User: The target is the ribosomal N-acetyltransferase YdaF from Burkholderiaceae.

Target sequence: MCLIGTCGLAINGAFRSASIGFELERRFWGQGLVHEALSSIVDHAYDRWDINRIQATTDLDNQASIGLLRSLGFIEEGIMRQWGYWKDAFHDVRLFSLIKAERPIYPTA

Starting minibinder: GIEEKVRKVREVYEKAKKDPNPTAKKVADELRNRYGFDVEIFRVPYSPNVFEDFVAVVLREGGEDRVLEFFLLKN

Folding the sequences together gives this model.
């Protein structure tokens, strides 16, 4: 058994929404593992907490994250101008969202 | 604050990453016993042969909740 990554949800109960972020150790990239983990987490989150919307942000050119979010059923909403701040500079980010009623059906065991 | 709690969860994650045989129980027990966090373990229904369990830590601060989940691969 090997610990390979984490996922975080920041839940705003007043709006029944959450923001999602995740990390996968680089050595496990390209194996479909993060898709399996996140699809399970998204399904669990909608079942366990009273939320209707999950959102995520990506760097503008992060094609791996863009592709992953789309494969999970997220829809790009636009660019948040200078939303991010890191390395002493402001950065534009892409905003994605998944609405509970629009999520793909993920299989269960 | 919640940033301090997140830092403590990250410490457990980094320790578990170095463990040659981590389990959901070990991670959950350390979080519960050392810091008193509210921790859930759940099985990934879609992927019984790839992931064994996820550990969800629920951190509550004022009107906001944060859930941190760890991915554990099956041996």
């Amino acid at each position: 058994m090997c610990l390979i990554g984490t996922c975080g949800l920041a839940i705003n109960g007043a709006f029944r929404s959450a923001s999602i972020g995740f990390e996968l150790e680089r050595r496990f990239w390209g194996q479909g593992l993060v898709h399996e983990a996140l699809s399970s987490i998204v399904d669990h989150a909608y079942d366990r907490w009273d939320i209707n919307r999950i959102q995520a942000t990506t760097d503008l050119d992060n094609q791996a994250s863009i592709g992953l979010l789309r494969s999970l059923g997220f829809i790009e909403e636009g660019i948040m101008r200078q939303w991010g701040y890191w390395k002493d500079a402001f950065h534009d980010v892409r905003l994605f969202s998944l609405i509970k009623a629009e999520r793909p059906i993920y299989p269960t065991a | 604050g919640i940033e301090e709690k997140v830092r403590k969860v990250r410490e457990v994650y980094e320790k578990a990453k170095k463990d040659p045989n981590p389990t959901a129980k070990k991670v959950a027990d350390e979080l519960r016993n050392r810091y008193g966090f509210d921790v859930e373990i759940f099985r990934v229904p879609y992927s019984p042969n790839v992931f064994e369990d996820f550990v969800a830590v629920v951190l509550r601060e004022g009107g906001e909740d944060r859930v941190l989940e760890f991915f554990l691969l099956k041996n």

Model: All structures and binding outcomes here are computational predictions, not measurements.

User: Is L72Q+L73I affinity-enhancing, affinity-reducing or affinity-neutral?

Model: Affinity-neutral, by prediction. On the binder's third strand, Gln72 lies against target Met1 and Leu3 as leucine does. Binder Ile73 keeps the backbone hydrogen bond to target Cys2 and the contacts with Ile4 and Phe28, losing Leu33. The starting design remains the baseline.

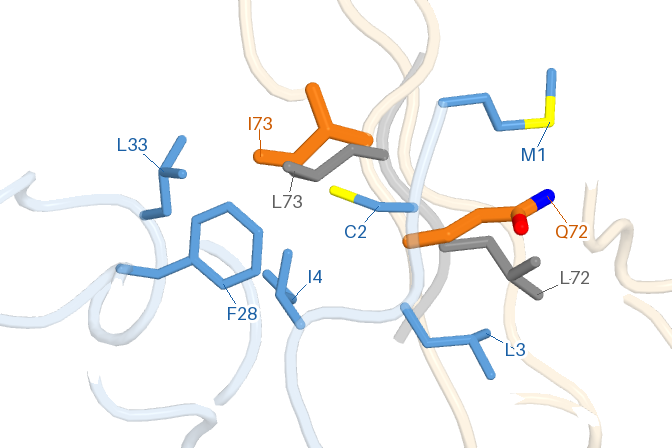
L72Q+L73I, with old side chains gray, new ones orange, and target Met1, Cys2, Leu3, Ile4, Phe28 and Leu33 blue. The close-ups each come from a single predicted structure, whose polar contacts are dashed; only those that persist from model to model count as bonds in the text.

User: True or false: Y13L+E69Q would outperform the baseline.

Model: False, a tie is predicted. In the binder's first helix, Tyr13 covers target Leu3, Gly5 and Thr6, while the smaller leucine reaches only Leu3. Binder Gln69 loses glutamate's backbone bond to target Cys7 and its contact with Ile41, at no apparent cost.

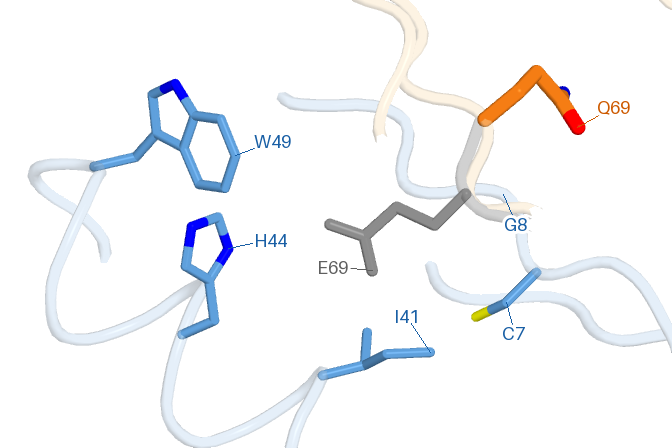
E69Q beside target Cys7, Gly8 and Ile41.

User: Is binding preserved with L73Y?

Model: Yes, essentially preserved in the model. Binder Tyr73 still bonds to the backbone of target Cys2 and rests against Ile4 and Leu33, though no longer Phe28. The position seems to tolerate different hydrophobic shapes.

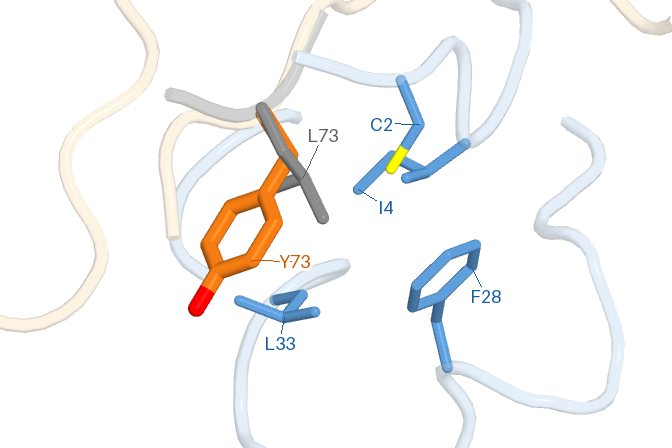
L73Y with target Cys2, Ile4, Phe28 and Leu33.

User: Does R10H diminish binding?

Model: No, predicted binding is undiminished. Arg10, in the binder's first helix, forms a salt bridge with target Glu23, whereas the shorter histidine finds no lasting partner. That bridge appears dispensable.

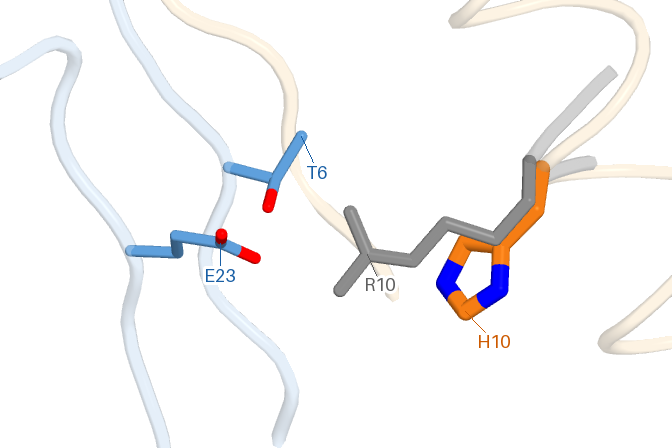
R10H near target Thr6 and Glu23.

User: How would you describe the impact of E40Y?

Model: Negative, the prediction suggests. Glu40, on the binder's first strand, pairs with the positive charge of target Arg48. Tyrosine cannot form that salt bridge, which may explain the decline, but the variant's placement is too uncertain to tell.

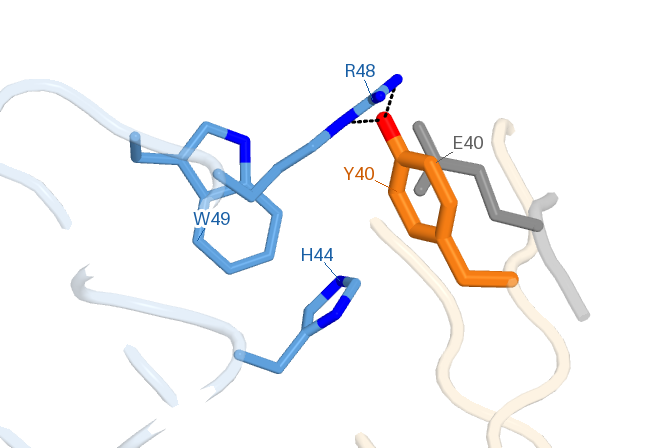
E40Y with target His44, Arg48 and Trp49.

User: Would dropping E69P+F71V mean missing a better binder?

Model: No, drop it; predicted binding declines. In the baseline, binder Glu69 bonds to the backbone of target Cys7, and binder Phe71 spreads across target Ile4 through Cys7, Ala37 and Ile41. The variant cannot be placed reliably. Proline lacks the amide hydrogen used in strand pairing and valine offers less surface, so either could be responsible.

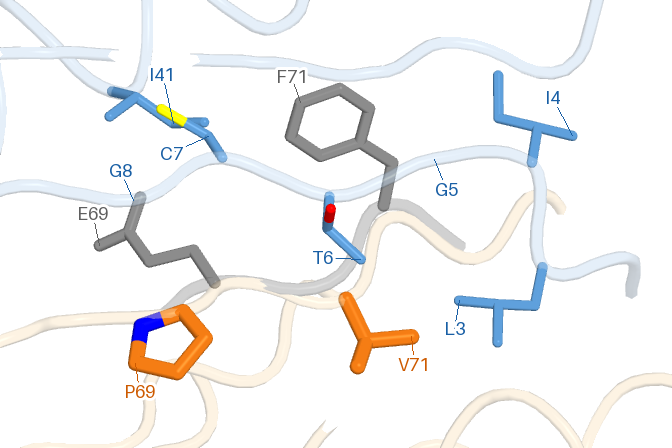
E69P+F71V laid onto the baseline pose, near target Ile4, Gly5, Thr6, Cys7 and Ile41.

User: How would you categorise P45K?

Model: As affinity-neutral in the model. Neither residue at this spot on the binder's first strand holds a steady target contact. The pose moves, with binder Phe70 gaining a backbone bond to target Cys7 and binder Phe51 leaving target Ile4, Leu33 and Glu36.

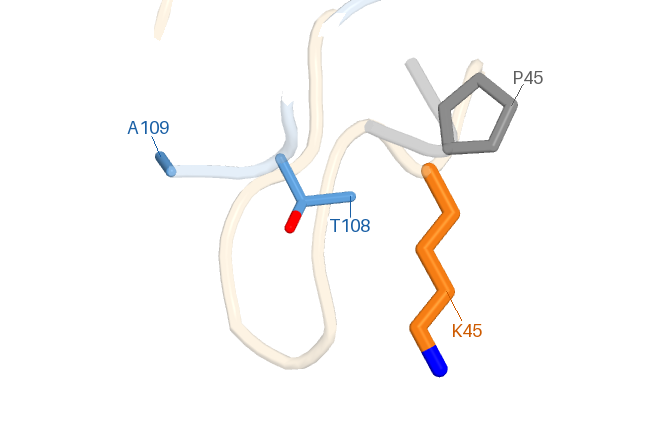
P45K with target Thr108 and Ala109.

User: True or false: L68V would bind better than the baseline.

Model: True, by a large predicted margin, and it becomes the baseline. Binder Leu68 only grazes target Cys7 and Gly8, whereas Val68 bonds to the backbone of target Leu9 and rests against Trp49.

The pairing of the binder's third strand shifts by one residue. Its Arg66 replaces Asp65 opposite target Ile11, its Val68 replaces Val67 opposite target Leu9, and its Phe70 pairs with target Cys7. Valine branches at the beta carbon, a shape that suits strands, and plausibly favors this register.

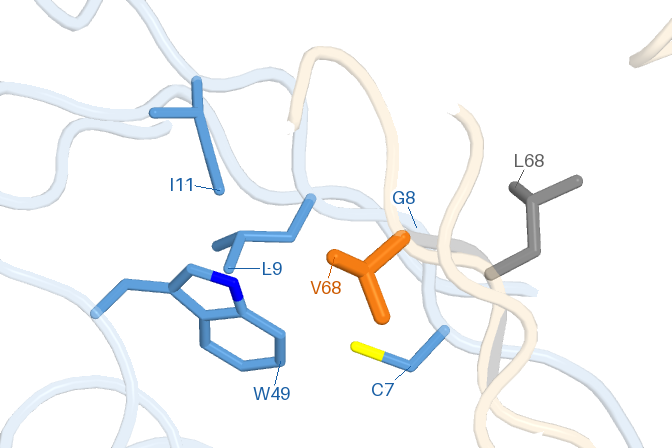
L68V among target Cys7, Gly8, Leu9, Ile11 and Trp49.

User: Does D65V preserve binding?

Model: Yes, predicted binding is about the same. In the new register, binder Asp65 makes a salt bridge with target Arg48 and a hydrogen bond to Trp49. Valine gives up both but still lies against Trp49. New contacts elsewhere, including binder Tyr46 with target Leu33 and Glu36, may compensate.

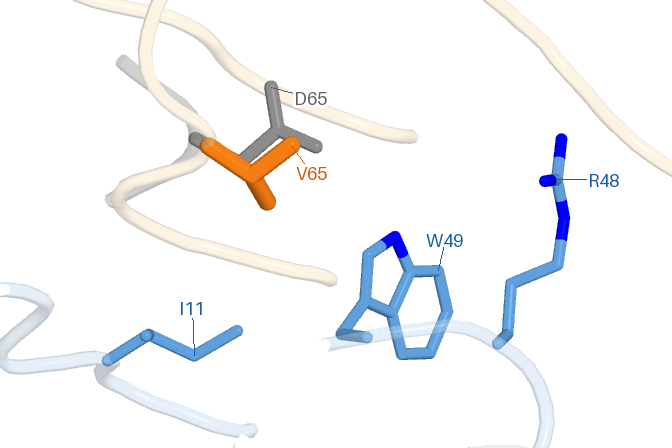
D65V beside target Ile11, Arg48 and Trp49.

User: Is binding diminished with V67E?

Model: Yes, diminished in the model. Binder Val67 just brushes target Leu9, and glutamate settles against target Ala10. Binder Tyr13 loses a hydrogen bond to target Gly5, and binder Phe42 leaves target Ile41. Glutamate's weaker preference for strands may unsettle this paired segment.

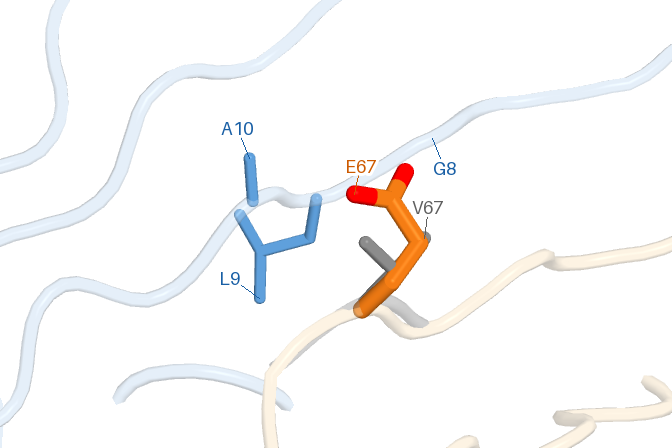
V67E with target Gly8, Leu9 and Ala10.

User: What impact does V50T+D65V have?

Model: Positive, by prediction, and both changes join the baseline. On the binder's second strand, Val50 hardly reaches target Leu33, and threonine has no steady contact. Binder Val65 again keeps the packing against target Trp49 without aspartate's polar bonds. Since D65V alone ties, the gain seems to need V50T, alone or in combination, though the contacts don't explain why.

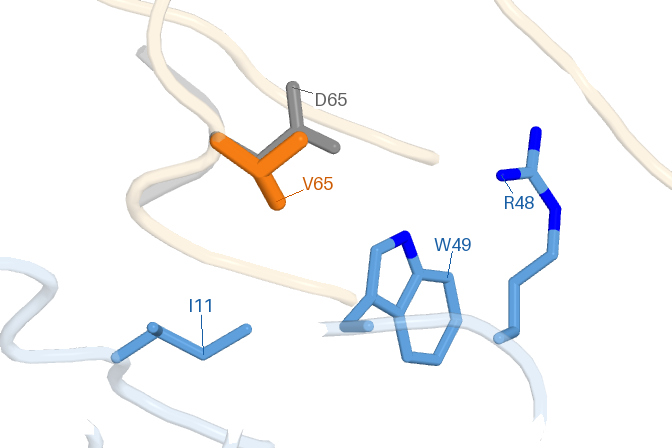
D65V near target Ile11, Arg48 and Trp49.

User: If I leave out F51W+E69S, do I miss a better binder?

Model: No, predicted binding falls sharply. Binder Phe51 lies against target Met1, which the bulkier tryptophan scarcely meets. Binder Glu69 only skims the target, but Ser69 bonds to target Thr6 and Cys7. The strand appears to slip back toward its earlier register: binder Val65 pairs with target Ile11, and binder Val68 loses its bond to target Leu9. That may be the cost, though neither change is tested alone.

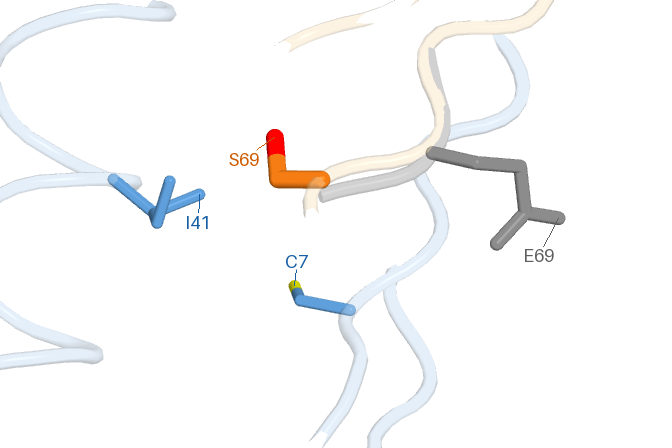
E69S with target Cys7 and Ile41, the old binder laid onto the new pose.

User: Which affinity category fits V68T?

Model: Affinity-reducing, as computed. Binder Thr68 keeps valine's backbone bond to target Leu9 and its contact with Trp49. The shapes are similar, but a hydroxyl replaces a methyl, probably a poorer match for this hydrophobic patch.

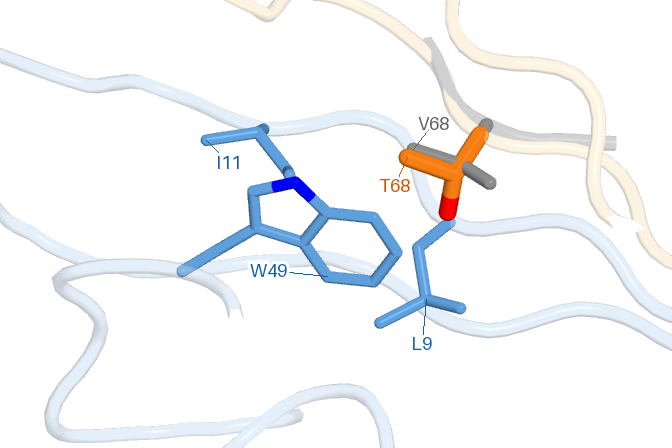
V68T beside target Leu9, Ile11 and Trp49.

User: True or false: L72S would beat the baseline.

Model: False, they are expected to tie. Binder Leu72 now pairs with the backbone of target Ile4 and Gly5, and packs against both as well as Thr6 and Ile41. Serine keeps the bonds but packs only against Ile4. Backbone pairing may matter more here, or new contacts from binder Tyr13 and Lys17 to target Glu25 may offset the loss.

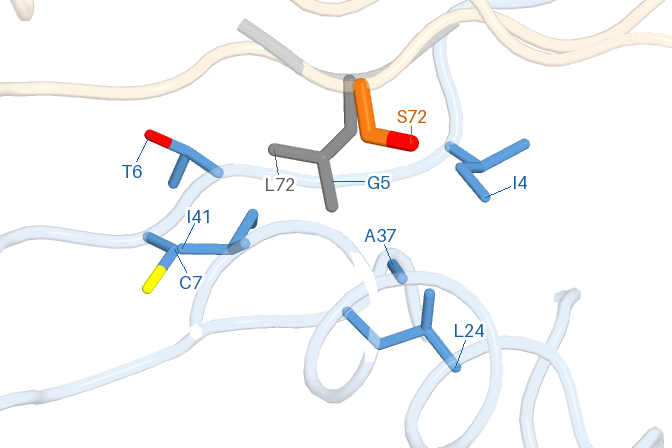
L72S with target Ile4, Gly5, Thr6 and Ile41.

User: Is binding preserved in the E52I variant?

Model: Preserved and improved, the prediction says, so E52I enters the baseline. On the binder's second strand, glutamate and isoleucine both touch Leu33, Glu36 and Ala37 of the target helix. The likely difference is chemistry: isoleucine suits the two nonpolar neighbours and removes a negative charge beside target Glu36.

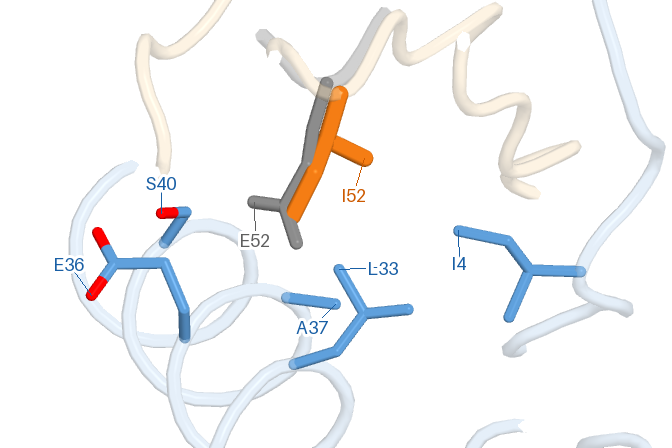
E52I against target Leu33, Glu36 and Ala37.

User: Does Y13T+F70L weaken binding?

Model: No, it is undiminished in the model. Binder Thr13 retains little of tyrosine's coverage of target Leu3, Gly5 and Thr6. Binder Leu70 keeps the backbone bond to target Cys7 and the packing against Cys7 and Ile41, but lacks the ring's reach to Leu9, His44 and Trp49. Neither aromatic ring seems essential.

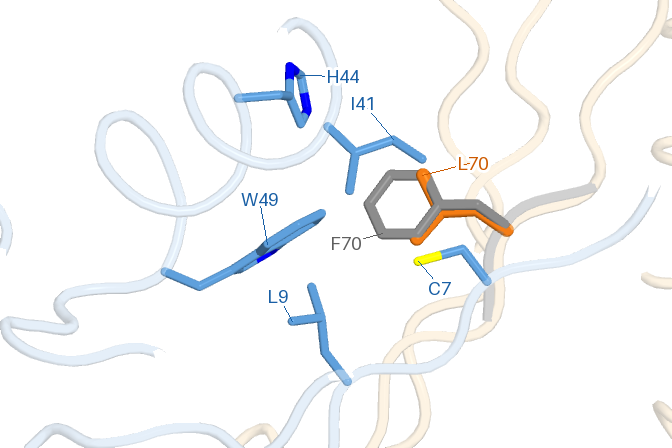
F70L among target Cys7, Leu9, Ile41, His44 and Trp49.

User: How would you describe the effect of V68I?

Model: Negligible, by prediction. Binder Ile68 keeps the backbone bond to target Leu9 and the Trp49 contact, adding packing against Leu9 and Ile11. With leucine and threonine both ranking below valine, this step suggests the position prefers a side chain that is both beta-branched and nonpolar.

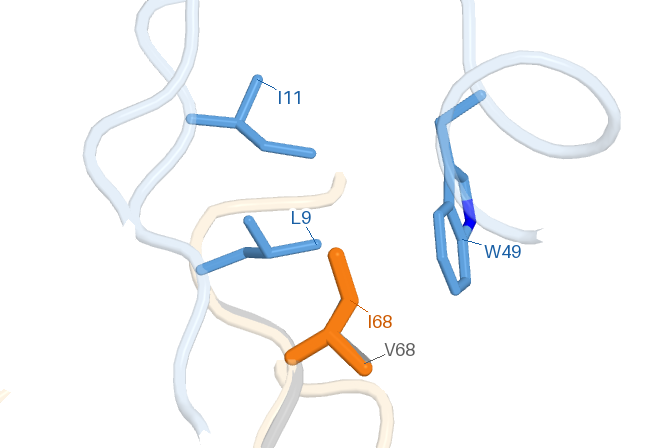
V68I beside target Leu9, Ile11 and Trp49.

User: Would skipping Y46V cost me a better binder?

Model: No, it is expected to bind about the same. Tyr46, on the binder's first strand, hydrogen-bonds to the backbone of target Gln31 and lies over Gly32, Leu33 and Glu36. Valine keeps only the last two, which apparently suffices.

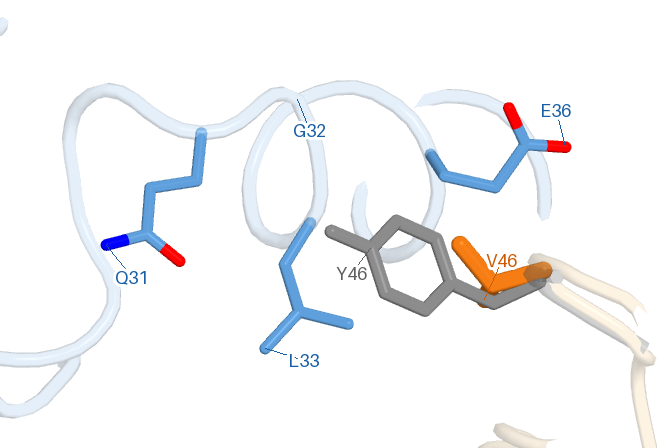
Y46V with target Gln31, Gly32, Leu33 and Glu36.

User: Is A16S enhancing, reducing or neutral for affinity?

Model: Neutral, as modelled. In the binder's first helix, alanine and serine alike only graze target Leu3, so the added hydroxyl seems to have little to act on.

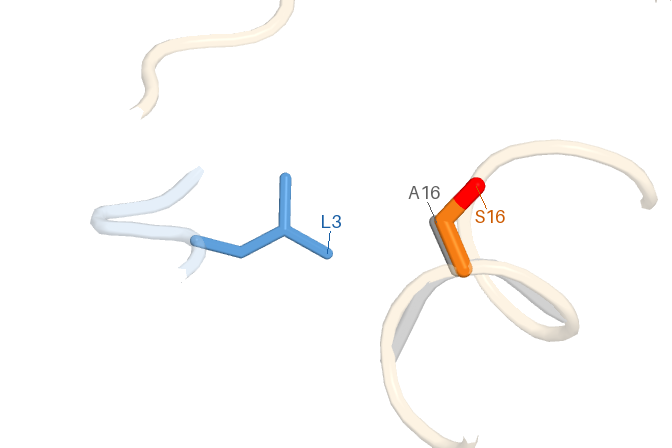
A16S near target Leu3.

User: Which design ranks best overall?

Model: The one carrying V50T+E52I+D65V+L68V. It is predicted to bind far better than the start, with a confidently modelled interface.

Final sequence: GIEEKVRKVREVYEKAKKDPNPTAKKVADELRNRYGFDVEIFRVPYSPNTFIDFVAVVLREGGEVRVVEFFLLKN

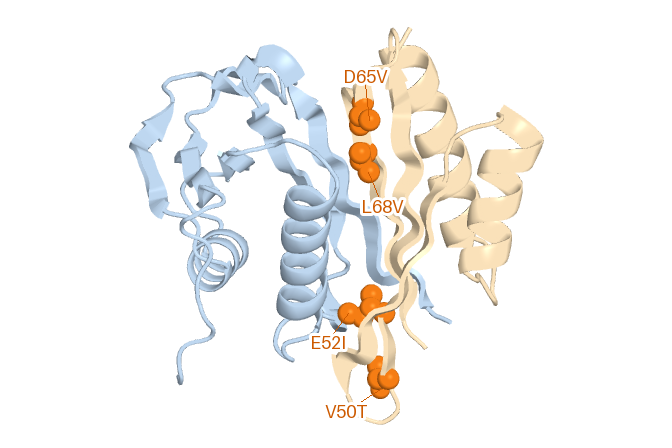
The whole final complex, with the target pale blue, the binder pale orange and side chains that differ from the start as orange spheres.

User: What does this target want from a binder?

Model: The predictions favor a strand that pairs with the target's own: binder Arg66, Val68 and Phe70 opposite target Ile11, Leu9 and Cys7, then binder Leu72 opposite target Ile4 and Gly5, and binder Lys74 opposite target Cys2.

Among side chains, they favor valine or isoleucine at binder position 68, against target Trp49, and a nonpolar residue such as isoleucine at binder position 52, against the target helix. Binder Thr50 and Val65 help as a pair, and binder Glu40 is worth keeping near target His44 and Arg48. Binder positions 13, 46, 70 and 72 supply packing but tolerate the smaller residues tried.

In the binder, the predictions argue against leucine or threonine at 68, glutamate at 52 or 67, tyrosine at 40, and the combinations E69P+F71V and F51W+E69S, which may disrupt or shift the strand pairing.